# An antibody Fv against a halobacterial dodecin

The binder, an antibody Fv, covered the N-terminal strand of a dodecin domain-containing protein from Halobacteria, along with the end of a neighboring helix and the stretch leading into the C-terminal tail. This surface offers exposed backbone, lysines and small hydrophobic patches.

Target sequence: MTVVKIIKVLGTSGESFDHAAQEAVHEASQTVEDIHGIEVEDQTATVEDGEIVEYKSTVEVAFPVKHGEE

Starting Fv: VH: EVQLLESGGGLVQPGGSLRLSCAASGFIDRILEEGWVRQAPGKGLEWVSSIMVFAEETYYADSVKGRFTISRDNSKNTLYLQMNSLRAEDTAVYYCAKLSLDSGGLLYVYWGQGTLVTVSS VL: DIQMTQSPSSLSASVGDRVTITCRASQYIDIVLNWYQQKPGKAPKLLIYSASTLESGVPSRFSGSGSGTDFTLTISSLQPEDFATYYCQQSLSTRWTFGQGTKVEIK

In silico complex, binder last:
């Protein structure tokens, strides 16, 4: 049975919500190992002059709890 | 070696406000969550608020929701708790704590020494 | 929220006794459980993290065991400086929760 801890990570992109989610995973992976998966929780964007200029994805990132030595 | 140092406690009248600060004496690697825990005189430990550092998502105990605001200043590596509309039952020692991953990937917690908040007429 | 329930709420013991304190979580938390010692007027002191890993500087008479929902803190031979209140705490959830505490008193 794999127990996971979940953290929320915000990613941003000038290109798309999908790319923003990937950036969130990249950022989290610098701190945690063995990310099992993500769940997209929220997506928002900044709009200027009728154009989307920034995409934001908030994702839940799951990683396994490690067990120490006996 | 690394210690958390709270400040900003004191005596305040009901309905008043205080801002607590928490600073680390050195670098803490791989922080996941930061938070505040309080202890009223003669009582147990009560979680007050947490922030998930990667999204700055905030969480509050029901007893403080709408009155307290947790925040971080990343440039100063400082955690804050803004306490508004204080009540007598908010009287407590307030501790900051930071949850990190140690070198083996185990969840580890750093604690501060506490700062006293007294809400009294 | 994950409820943490400690037993007993208090106990009386003599120096040299073996003391056992239990903590039960309302949900499965694997090993994400800390134990703290607190003496009157002092901040809580971390004794054990990840259910069984002893914090640096903590005497070896302290040990922790358990996983899932049932956890135990054991003091193999109680010393005078061990009279204190002990708390368990989970940090699997961001809404950290604590047991109500167990006061260990001198008999």
């Amino acid at each position: 049975m794999t127990v996971v801890k979940i953290i929320k990570v915000l990613g941003t992109s000038g290109e798309s919500f999908d790319h923003a989610a990937q950036e969130a995973v990249h950022e989290a992976s610098q701190t945690v190992e063995d990310i099992h998966g993500i769940e997209v929780e929220d997506q928002t964007a900044t709009v200027e002059d009728g154009e989307i200029v920034e995409y934001k994805s908030t994702v839940e990132v799951a990683f396994p709890v490690k067990h120490g030595e006996e | 070696e690394v210690q958390l140092l709270e400040s900003g406690g004191g005596l305040v009248q009901p309905g008043g406000s205080l801002r607590l600060s928490c600073a680390a004496s050195g670098f803490i690697d791989r922080i996941l969550e930061e938070g505040w825990v309080r202890q009223a005189p003669g009582k147990g430990l009560e979680w007050v608020s947490s922030i998930m550092v990667f999204a700055e998502e905030t969480y509050y105990a029901d007893s403080v929701k709408g009155r307290f605001t947790i925040s971080r200043d990343n440039s100063k590596n400082t955690l804050y708790l803004q306490m508004n509309s204080l009540r007598a039952e908010d009287t407590a020692v307030y501790y900051c704590a930071k949850l990190s991953l140690d070198s083996g990937g185990l969840l580890y917690v750093y604690w501060g020494q506490g700062t006293l908040v007294t809400v009294s007429s | 929220d994950i409820q943490m329930t400690q037993s007993p709420s208090s106990l009386s013991a003599s120096v040299g006794d073996r003391v056992t304190i239990t903590c039960r979580a309302s949900q499965y938390i694997d090993i994400v459980l800390n134990w703290y010692q607190q003496k009157p007027g002092k901040a809580p002191k971390l004794l054990i993290y990840s259910a069984s890993t002893l914090e640096s500087g903590v005497p070896s008479r302290f040990s922790g065991s358990g996983s899932g929902t049932d956890f135990t803190l054991t003091i193999s031979s109680l010393q005078p400086e061990d009279f204190a209140t002990y708390y368990c705490q989970q940090s699997l959830s961001t809404r950290w929760t604590f047991g109500q505490g167990t006061k260990v008193e001198i008999k």

Numbering runs sequentially along each chain, and binder residues are marked heavy or light. All structures were modelled, and whether a substitution strengthened, weakened or maintained binding was decided by calculation, without experiment.

At the start, heavy CDR-H2 lay along target residues Ile7 to Leu10, with heavy Glu57 salt-bridged to target Lys8. Target Lys5 formed a salt bridge with heavy Glu33 and hydrogen bonds with the backbone of light Ser91 and Leu92. CDR-L1 met the target's N-terminus and tail, while CDR-H3 reached both helix and tail. Each variant was built on the incumbent, the best design up to then, and compared with it.

## Heavy Phe54→Met and heavy Ala55→Ser

With heavy Phe54→Met and Ala55→Ser together, the variant was predicted to bind better and became the incumbent. In CDR-H2, heavy Met54 kept the phenylalanine's packing on target Ile7, Val9 and Thr31 and its backbone hydrogen bond to Leu10, but touched Ala28 in place of Glu27. Heavy Ser55 retained the alanine's contacts with target Lys8 and Val9 and added a hydrogen bond to the Lys8 backbone. A flexible chain may fit better between strand and helix, and a small hydroxyl suits an exposed strand edge, but neither substitution can be credited alone.

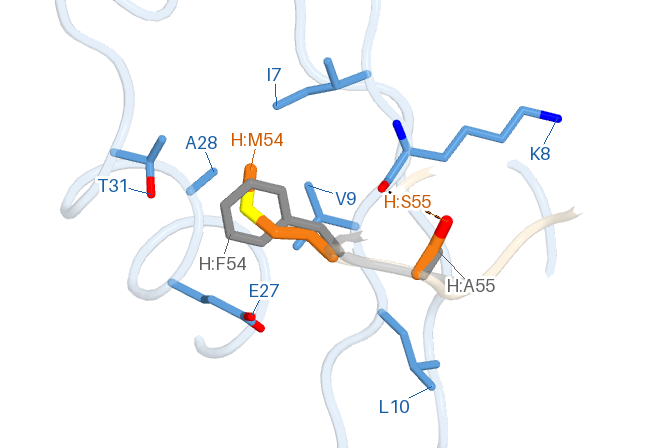
Heavy Phe54→Met and Ala55→Ser beside target Ile7 to Leu10, Glu27, Ala28 and Thr31, with old side chains gray, new ones orange and target residues blue. Dashes in these pictures mark polar contacts in a single prediction; the text goes by what most predictions agree on, which may be fewer bonds.

## Light Ile31→Ser

Light Ile31→Ser left predicted binding about the same, and the incumbent stayed. The CDR-L1 isoleucine had packed against target His67, whereas serine only grazed Lys66 and His67. That hydrophobic contact apparently contributed little.

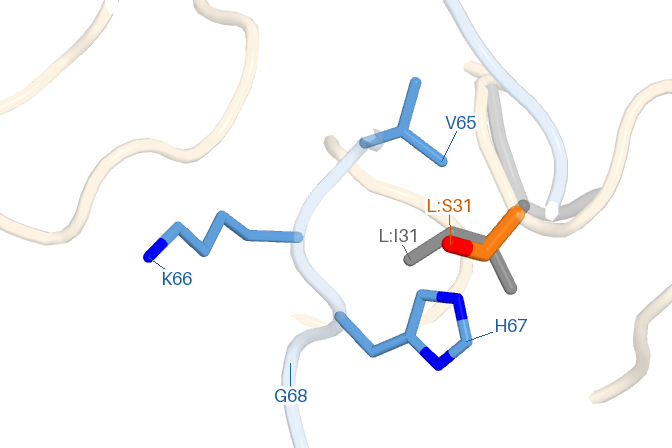
Light Ile31→Ser near target Val65, Lys66, His67 and Gly68.

## Heavy Tyr59→Asp and light Val32→Phe

The calculation strongly disfavored heavy Tyr59→Asp combined with light Val32→Phe, and both were dropped. In CDR-H2, the aspartate lost the tyrosine's faint contact with target Lys8. In CDR-L1, the phenylalanine kept the valine's packing on target Val65 and also reached Lys5.

Heavy Leu101 gained target Phe63, but light Asp30 stopped packing on target His67, light Leu92 left target Val3, and heavy Arg30 lost its hydrogen bond to the target Thr31 backbone. The ring may have crowded its neighbors, though this pair could not apportion the blame.

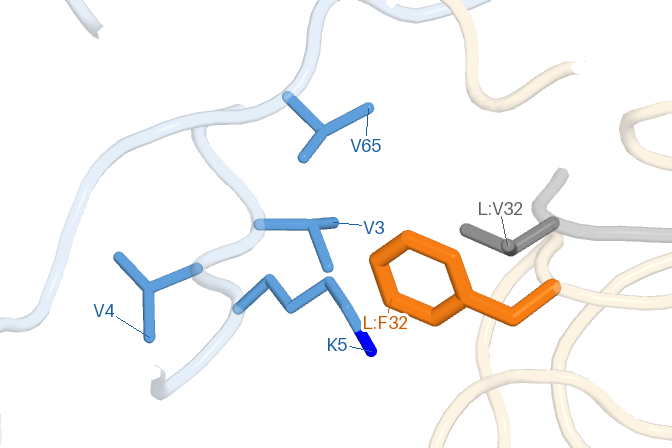
Light Val32→Phe with target Val3, Val4, Lys5 and Val65.

## Heavy Tyr59→Gly

By the model, heavy Tyr59→Gly was less likely to bind, so tyrosine remained. Glycine made no lasting target contact, and heavy Arg30 again lost its hydrogen bond. Since the tyrosine had only brushed target Lys8, direct contact explains little. It may instead have supported CDR-H2, a role that both glycine and aspartate would fill poorly.

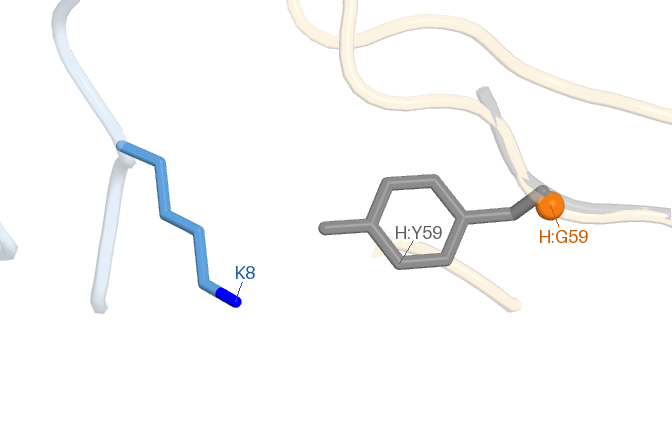
Heavy Tyr59→Gly near target Lys8.

## Heavy Arg30→Asn

The calculation was essentially indifferent to heavy Arg30→Asn, which was not adopted. Asparagine at this CDR-H1 position still packed on target Thr31 but lacked the arginine's hydrogen bond to its backbone. That bond therefore looked dispensable, and an unlikely explanation for the results at heavy position 59.

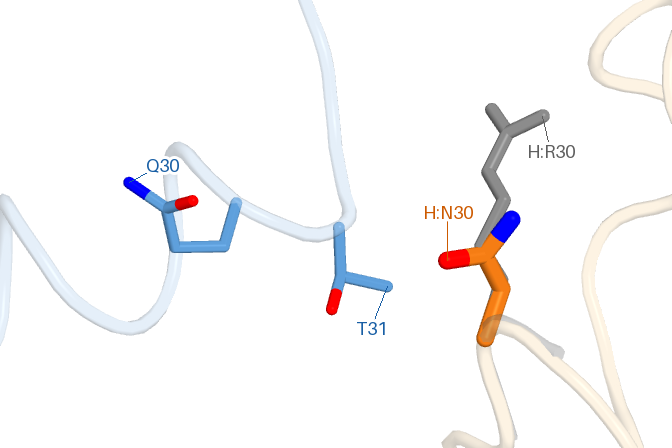
Heavy Arg30→Asn beside target Gln30 and Thr31.

## Heavy Ser55→Phe

Heavy Ser55→Phe was predicted to bind far worse and was discarded. The phenylalanine packed on target Lys8, Leu10 and Thr58, but gave up the serine's contact with Val9 and its hydrogen bonding to the Lys8 backbone. Heavy Met54 also lost its backbone bond to target Leu10. Alanine and serine had both allowed close backbone pairing, so the ring probably pried the loop off the strand.

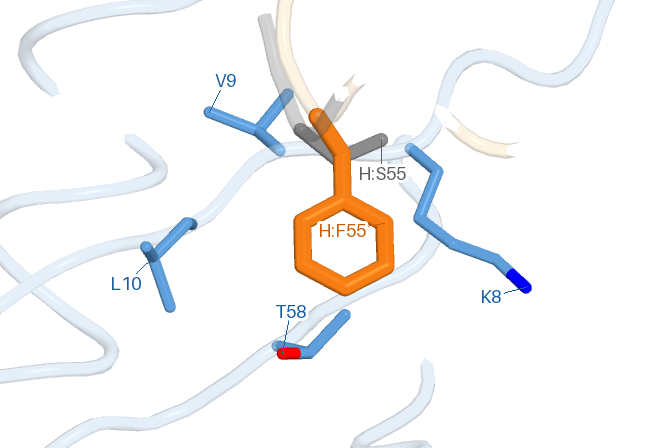
Heavy Ser55→Phe with target Lys8, Val9, Leu10 and Thr58.

## Light Ser52→Tyr

Light Ser52→Tyr was more likely to bind, by the model, and was carried into a new incumbent. The CDR-L2 serine had made no consistent contact with the target. Tyrosine packed on target Gly68 and Glu70 and hydrogen-bonded to the Gly68 backbone. Its length and polar tip seem to have let a previously idle position reach the tail.

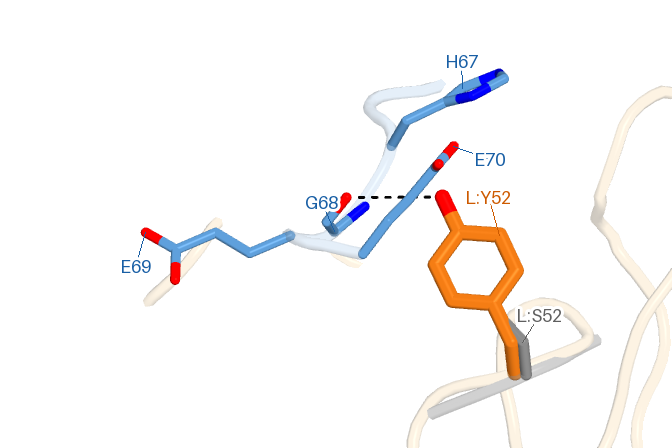
Light Ser52→Tyr alongside target His67, Gly68, Glu69 and Glu70.

## Light Val32→Tyr

On its own, light Val32→Tyr was strongly disfavored by the calculation, and valine stayed. Tyrosine packed on target Val65 as valine had, and heavy Leu101 picked up target Phe63. However, heavy Leu106 lost target His67 and Gly68, and light Asp30 no longer packed on His67. As with phenylalanine, a ring here appeared to disturb the neighboring hold on the tail.

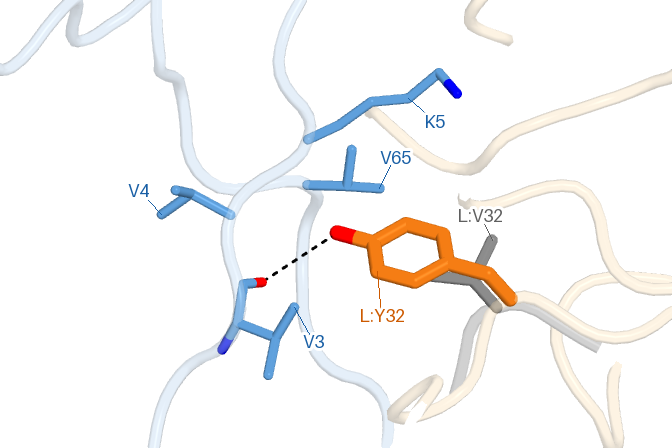
Light Val32→Tyr with target Val3, Val4, Lys5 and Val65.

## Heavy Met52→Glu

The calculation favored heavy Met52→Glu, and this variant took over as incumbent. The CDR-H2 methionine had packed on target Ile7 and Lys8. Glutamate gave up Ile7, stayed against Lys8 and hydrogen-bonded to its backbone. Meanwhile heavy Ser55 lost its backbone-to-backbone bond with target Lys8, and light Tyr52 gained packing on target Glu69. A carboxylate can accept a bond from an exposed backbone amide, which may suit this strand edge better than hydrophobic packing.

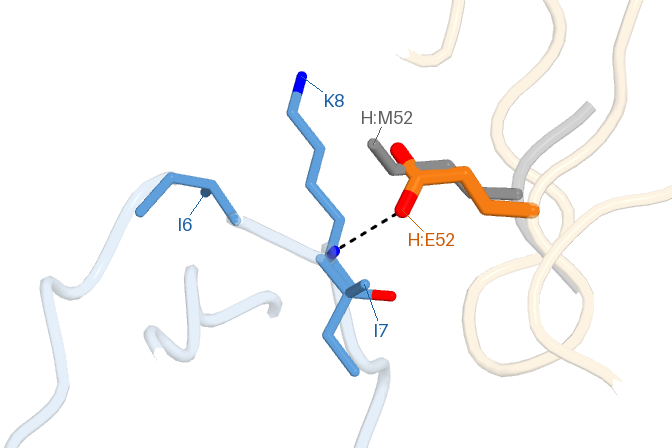
Heavy Met52→Glu beside target Ile6, Ile7 and Lys8.

## Heavy Leu101→Phe

Predicted binding hardly moved with heavy Leu101→Phe, so leucine was kept. The CDR-H3 leucine had rested on target Thr31 and Val32, while phenylalanine rested on Val32 and Phe63. Heavy Met54 gained target Glu27, but heavy Leu107 left target Lys5 and light Tyr52 left target Glu69. The patch seemed to accept either hydrophobic residue, with gains and losses roughly balancing.

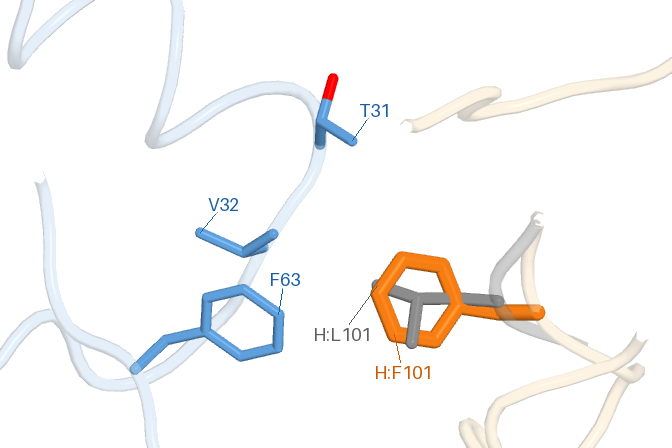
Heavy Leu101→Phe against target Thr31, Val32 and Phe63.

## Heavy Leu107→Ile

The heavy Leu107→Ile variant was predicted to bind worse and was set aside. Both isomers packed on target Lys5 from CDR-H3, and the only contact lost was between light Tyr52 and target Glu69. That loss had just been tolerated, so the contacts leave the result unexplained. Branching next to the backbone may have suited the loop less well.

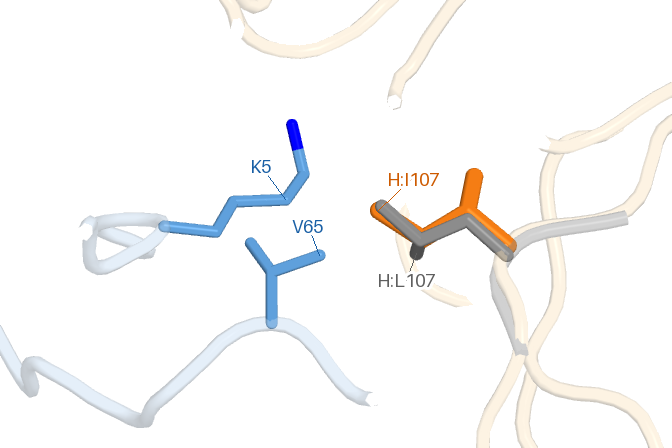
Heavy Leu107→Ile near target Lys5 and Val65.

## Heavy Ser103→Gly

Heavy Ser103→Gly was about as likely to bind as the incumbent, by the model, and was not retained. Neither residue steadily touched the target from this point in CDR-H3, and any added flexibility had no evident effect.

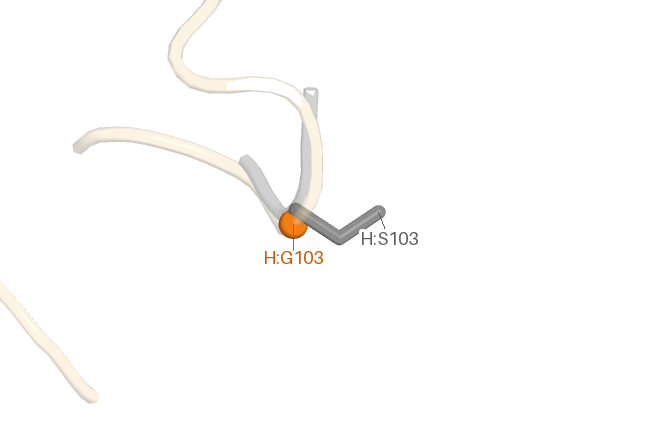
Heavy Ser103→Gly, with no target residue close enough to be drawn.

## Light Asp30→Leu

Predicted binding was far worse with light Asp30→Leu, which was rejected. The CDR-L1 aspartate had packed on target Val3 and hydrogen-bonded to His67, linking the two ends of the target chain. The leucine variant could not be placed reliably, so its contacts are unknown. Leucine cannot make that side-chain hydrogen bond, which is a plausible cause.

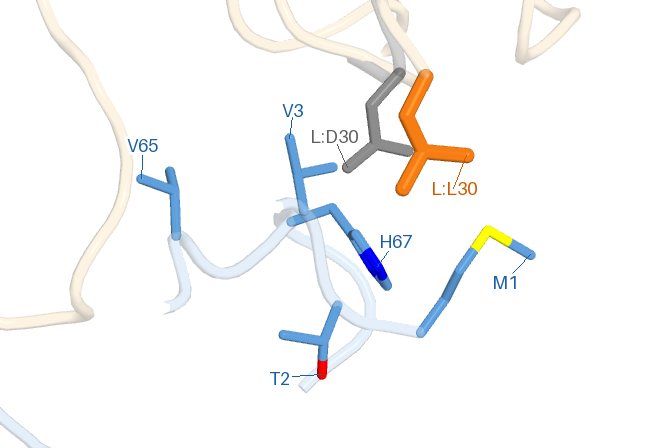
Light Asp30→Leu with target Met1, Thr2, Val3, Val65 and His67.

## Heavy Leu32→Val

The model made heavy Leu32→Val much less likely to bind, and the incumbent stood. The CDR-H1 leucine had only skimmed target Lys5, Thr31, Val32 and Phe63, and valine skimmed just Thr31 and Val32. Heavy Arg30 recovered its bond to the target Thr31 backbone, heavy Leu101 gained target Phe63, and light Tyr52 lost target Glu69. These shifts hardly account for so large an effect. Leucine may have filled space that held the surrounding loops in shape.

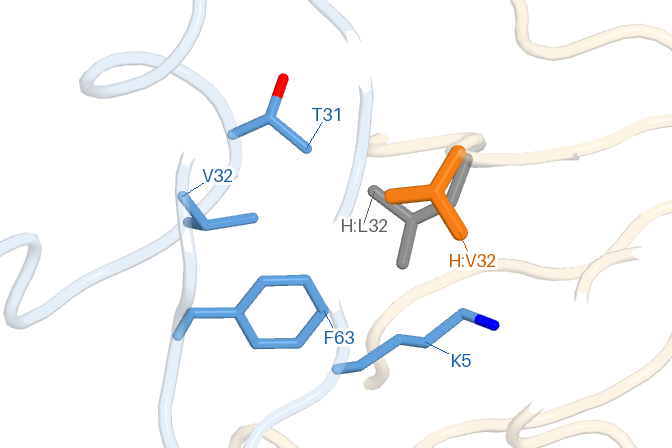
Heavy Leu32→Val near target Lys5, Thr31, Val32 and Phe63.

## Heavy Leu101→Phe and light Ile31→Ser

Combining heavy Leu101→Phe with light Ile31→Ser made no appreciable difference to the calculation, and neither was carried forward. The phenylalanine again exchanged target Thr31 for Phe63 while keeping Val32, and heavy Leu107 again left target Lys5. Light Ile31 had by now been packing on target Val65 and His67, whereas serine merely brushed His67. Both positions appeared as tolerant together as they had separately.

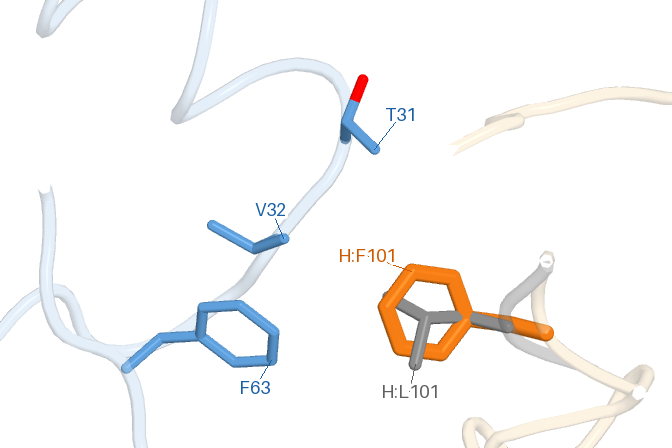
Heavy Leu101→Phe with target Thr31, Val32 and Phe63.

## Heavy Glu52→Asp

Heavy Glu52→Asp was heavily disfavored by the calculation, leaving glutamate in place. Aspartate still packed on target Lys8 but lost the hydrogen bond to its backbone. Heavy Ser55 regained its backbone pairing with that lysine, while heavy Glu57 came close to the like charge of target Glu41 and light Tyr52 lost target Glu69. Negative charge alone was evidently insufficient. Methionine had managed without the bond, so the shorter side chain may have brought a carboxylate into the interface without the reach to satisfy it.

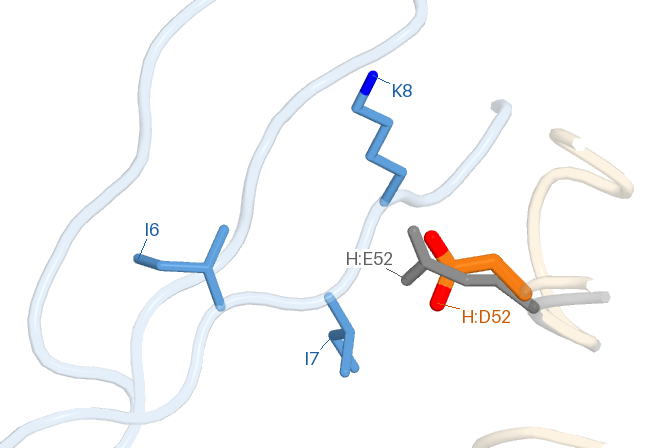
Heavy Glu52→Asp beside target Ile6, Ile7 and Lys8.

## Light Asp30→Ile

With light Asp30→Ile, the Fv was predicted to bind far worse, and aspartate was retained. As with leucine, no trustworthy arrangement of the complex emerged. Two differently shaped hydrophobic residues giving the same result suggested that the aspartate's polarity, including its bond to target His67, mattered more than its packing on target Val3.

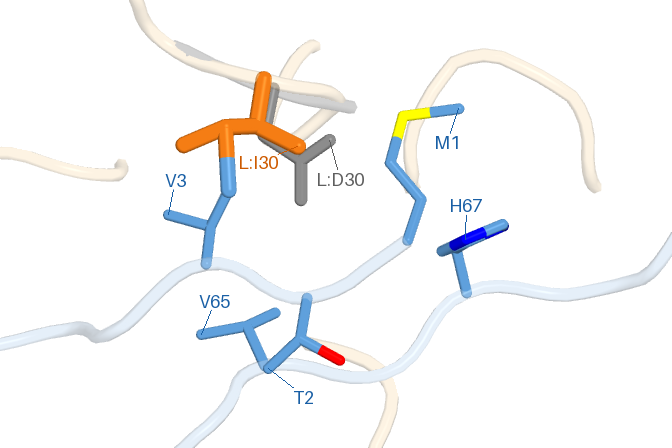
Light Asp30→Ile with target Met1, Thr2, Val3, Val65 and His67.

## Light Val32→Met

Light Val32→Met was less likely to bind, by the model, and was not kept. Methionine retained target Val65 and reached Lys5, while light Leu92 lost its packing on that lysine and light Tyr52 lost target Glu69. New hydrogen bonds from heavy Arg30 and Gly105 to the backbone of target Thr31 and Lys66, respectively, did not compensate, nor did heavy Leu101 packing on target Phe63. Every larger residue tried here seemed to displace its neighbors, with flexible methionine costing less than tyrosine.

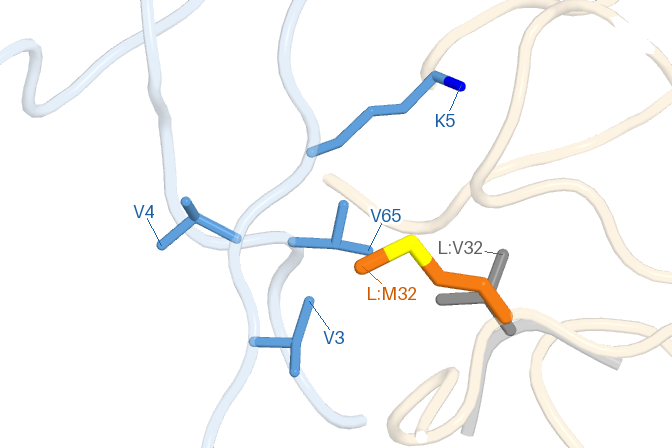
Light Val32→Met with target Val3, Val4, Lys5 and Val65.

## The resulting design

The best design overall carried heavy Met52→Glu, Phe54→Met and Ala55→Ser, together with light Ser52→Tyr. It was predicted to bind far better than the starting Fv, although confidence in its modelled interface was only moderate.

Final Fv: VH: EVQLLESGGGLVQPGGSLRLSCAASGFIDRILEEGWVRQAPGKGLEWVSSIEVMSEETYYADSVKGRFTISRDNSKNTLYLQMNSLRAEDTAVYYCAKLSLDSGGLLYVYWGQGTLVTVSS VL: DIQMTQSPSSLSASVGDRVTITCRASQYIDIVLNWYQQKPGKAPKLLIYSAYTLESGVPSRFSGSGSGTDFTLTISSLQPEDFATYYCQQSLSTRWTFGQGTKVEIK

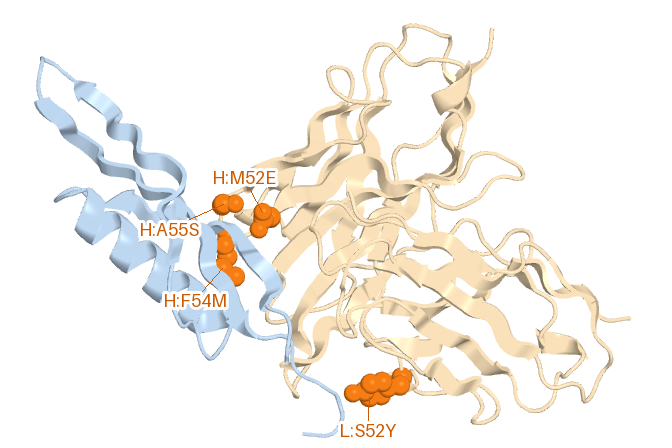
The whole final complex, with the target pale blue, the binder pale orange and side chains that differ from the start as orange spheres.

## What this target wants from a binder

The predictions favored close hydrogen bonding along the target's N-terminal strand. That meant glutamate at heavy 52, long enough to reach the target Lys8 backbone, and a small residue at heavy 55. Serine there was favored jointly with methionine at heavy 54, which packed between strand and helix. Heavy Glu33 and Glu57 kept their salt bridges to target Lys5 and Lys8, and light Ser91 and Leu92 their backbone bonds to Lys5, though none was tested by substitution.

Toward the tail, the calculation preferred aspartate at light 30 for target His67, compact valine at light 32 against target Val65, and tyrosine at light 52 reaching the target's last residues. It also favored keeping heavy Leu32, Tyr59 and Leu107, perhaps for loop shape. Heavy 30, 101 and 103 and light 31 tolerated the substitutions tried.

By these predictions, a binder should avoid bulk at heavy 55 and light 32, hydrophobic replacements at light 30, and a shortened acid at heavy 52. Extra packing was of little predicted value when it came at the expense of existing contacts with the strand or tail.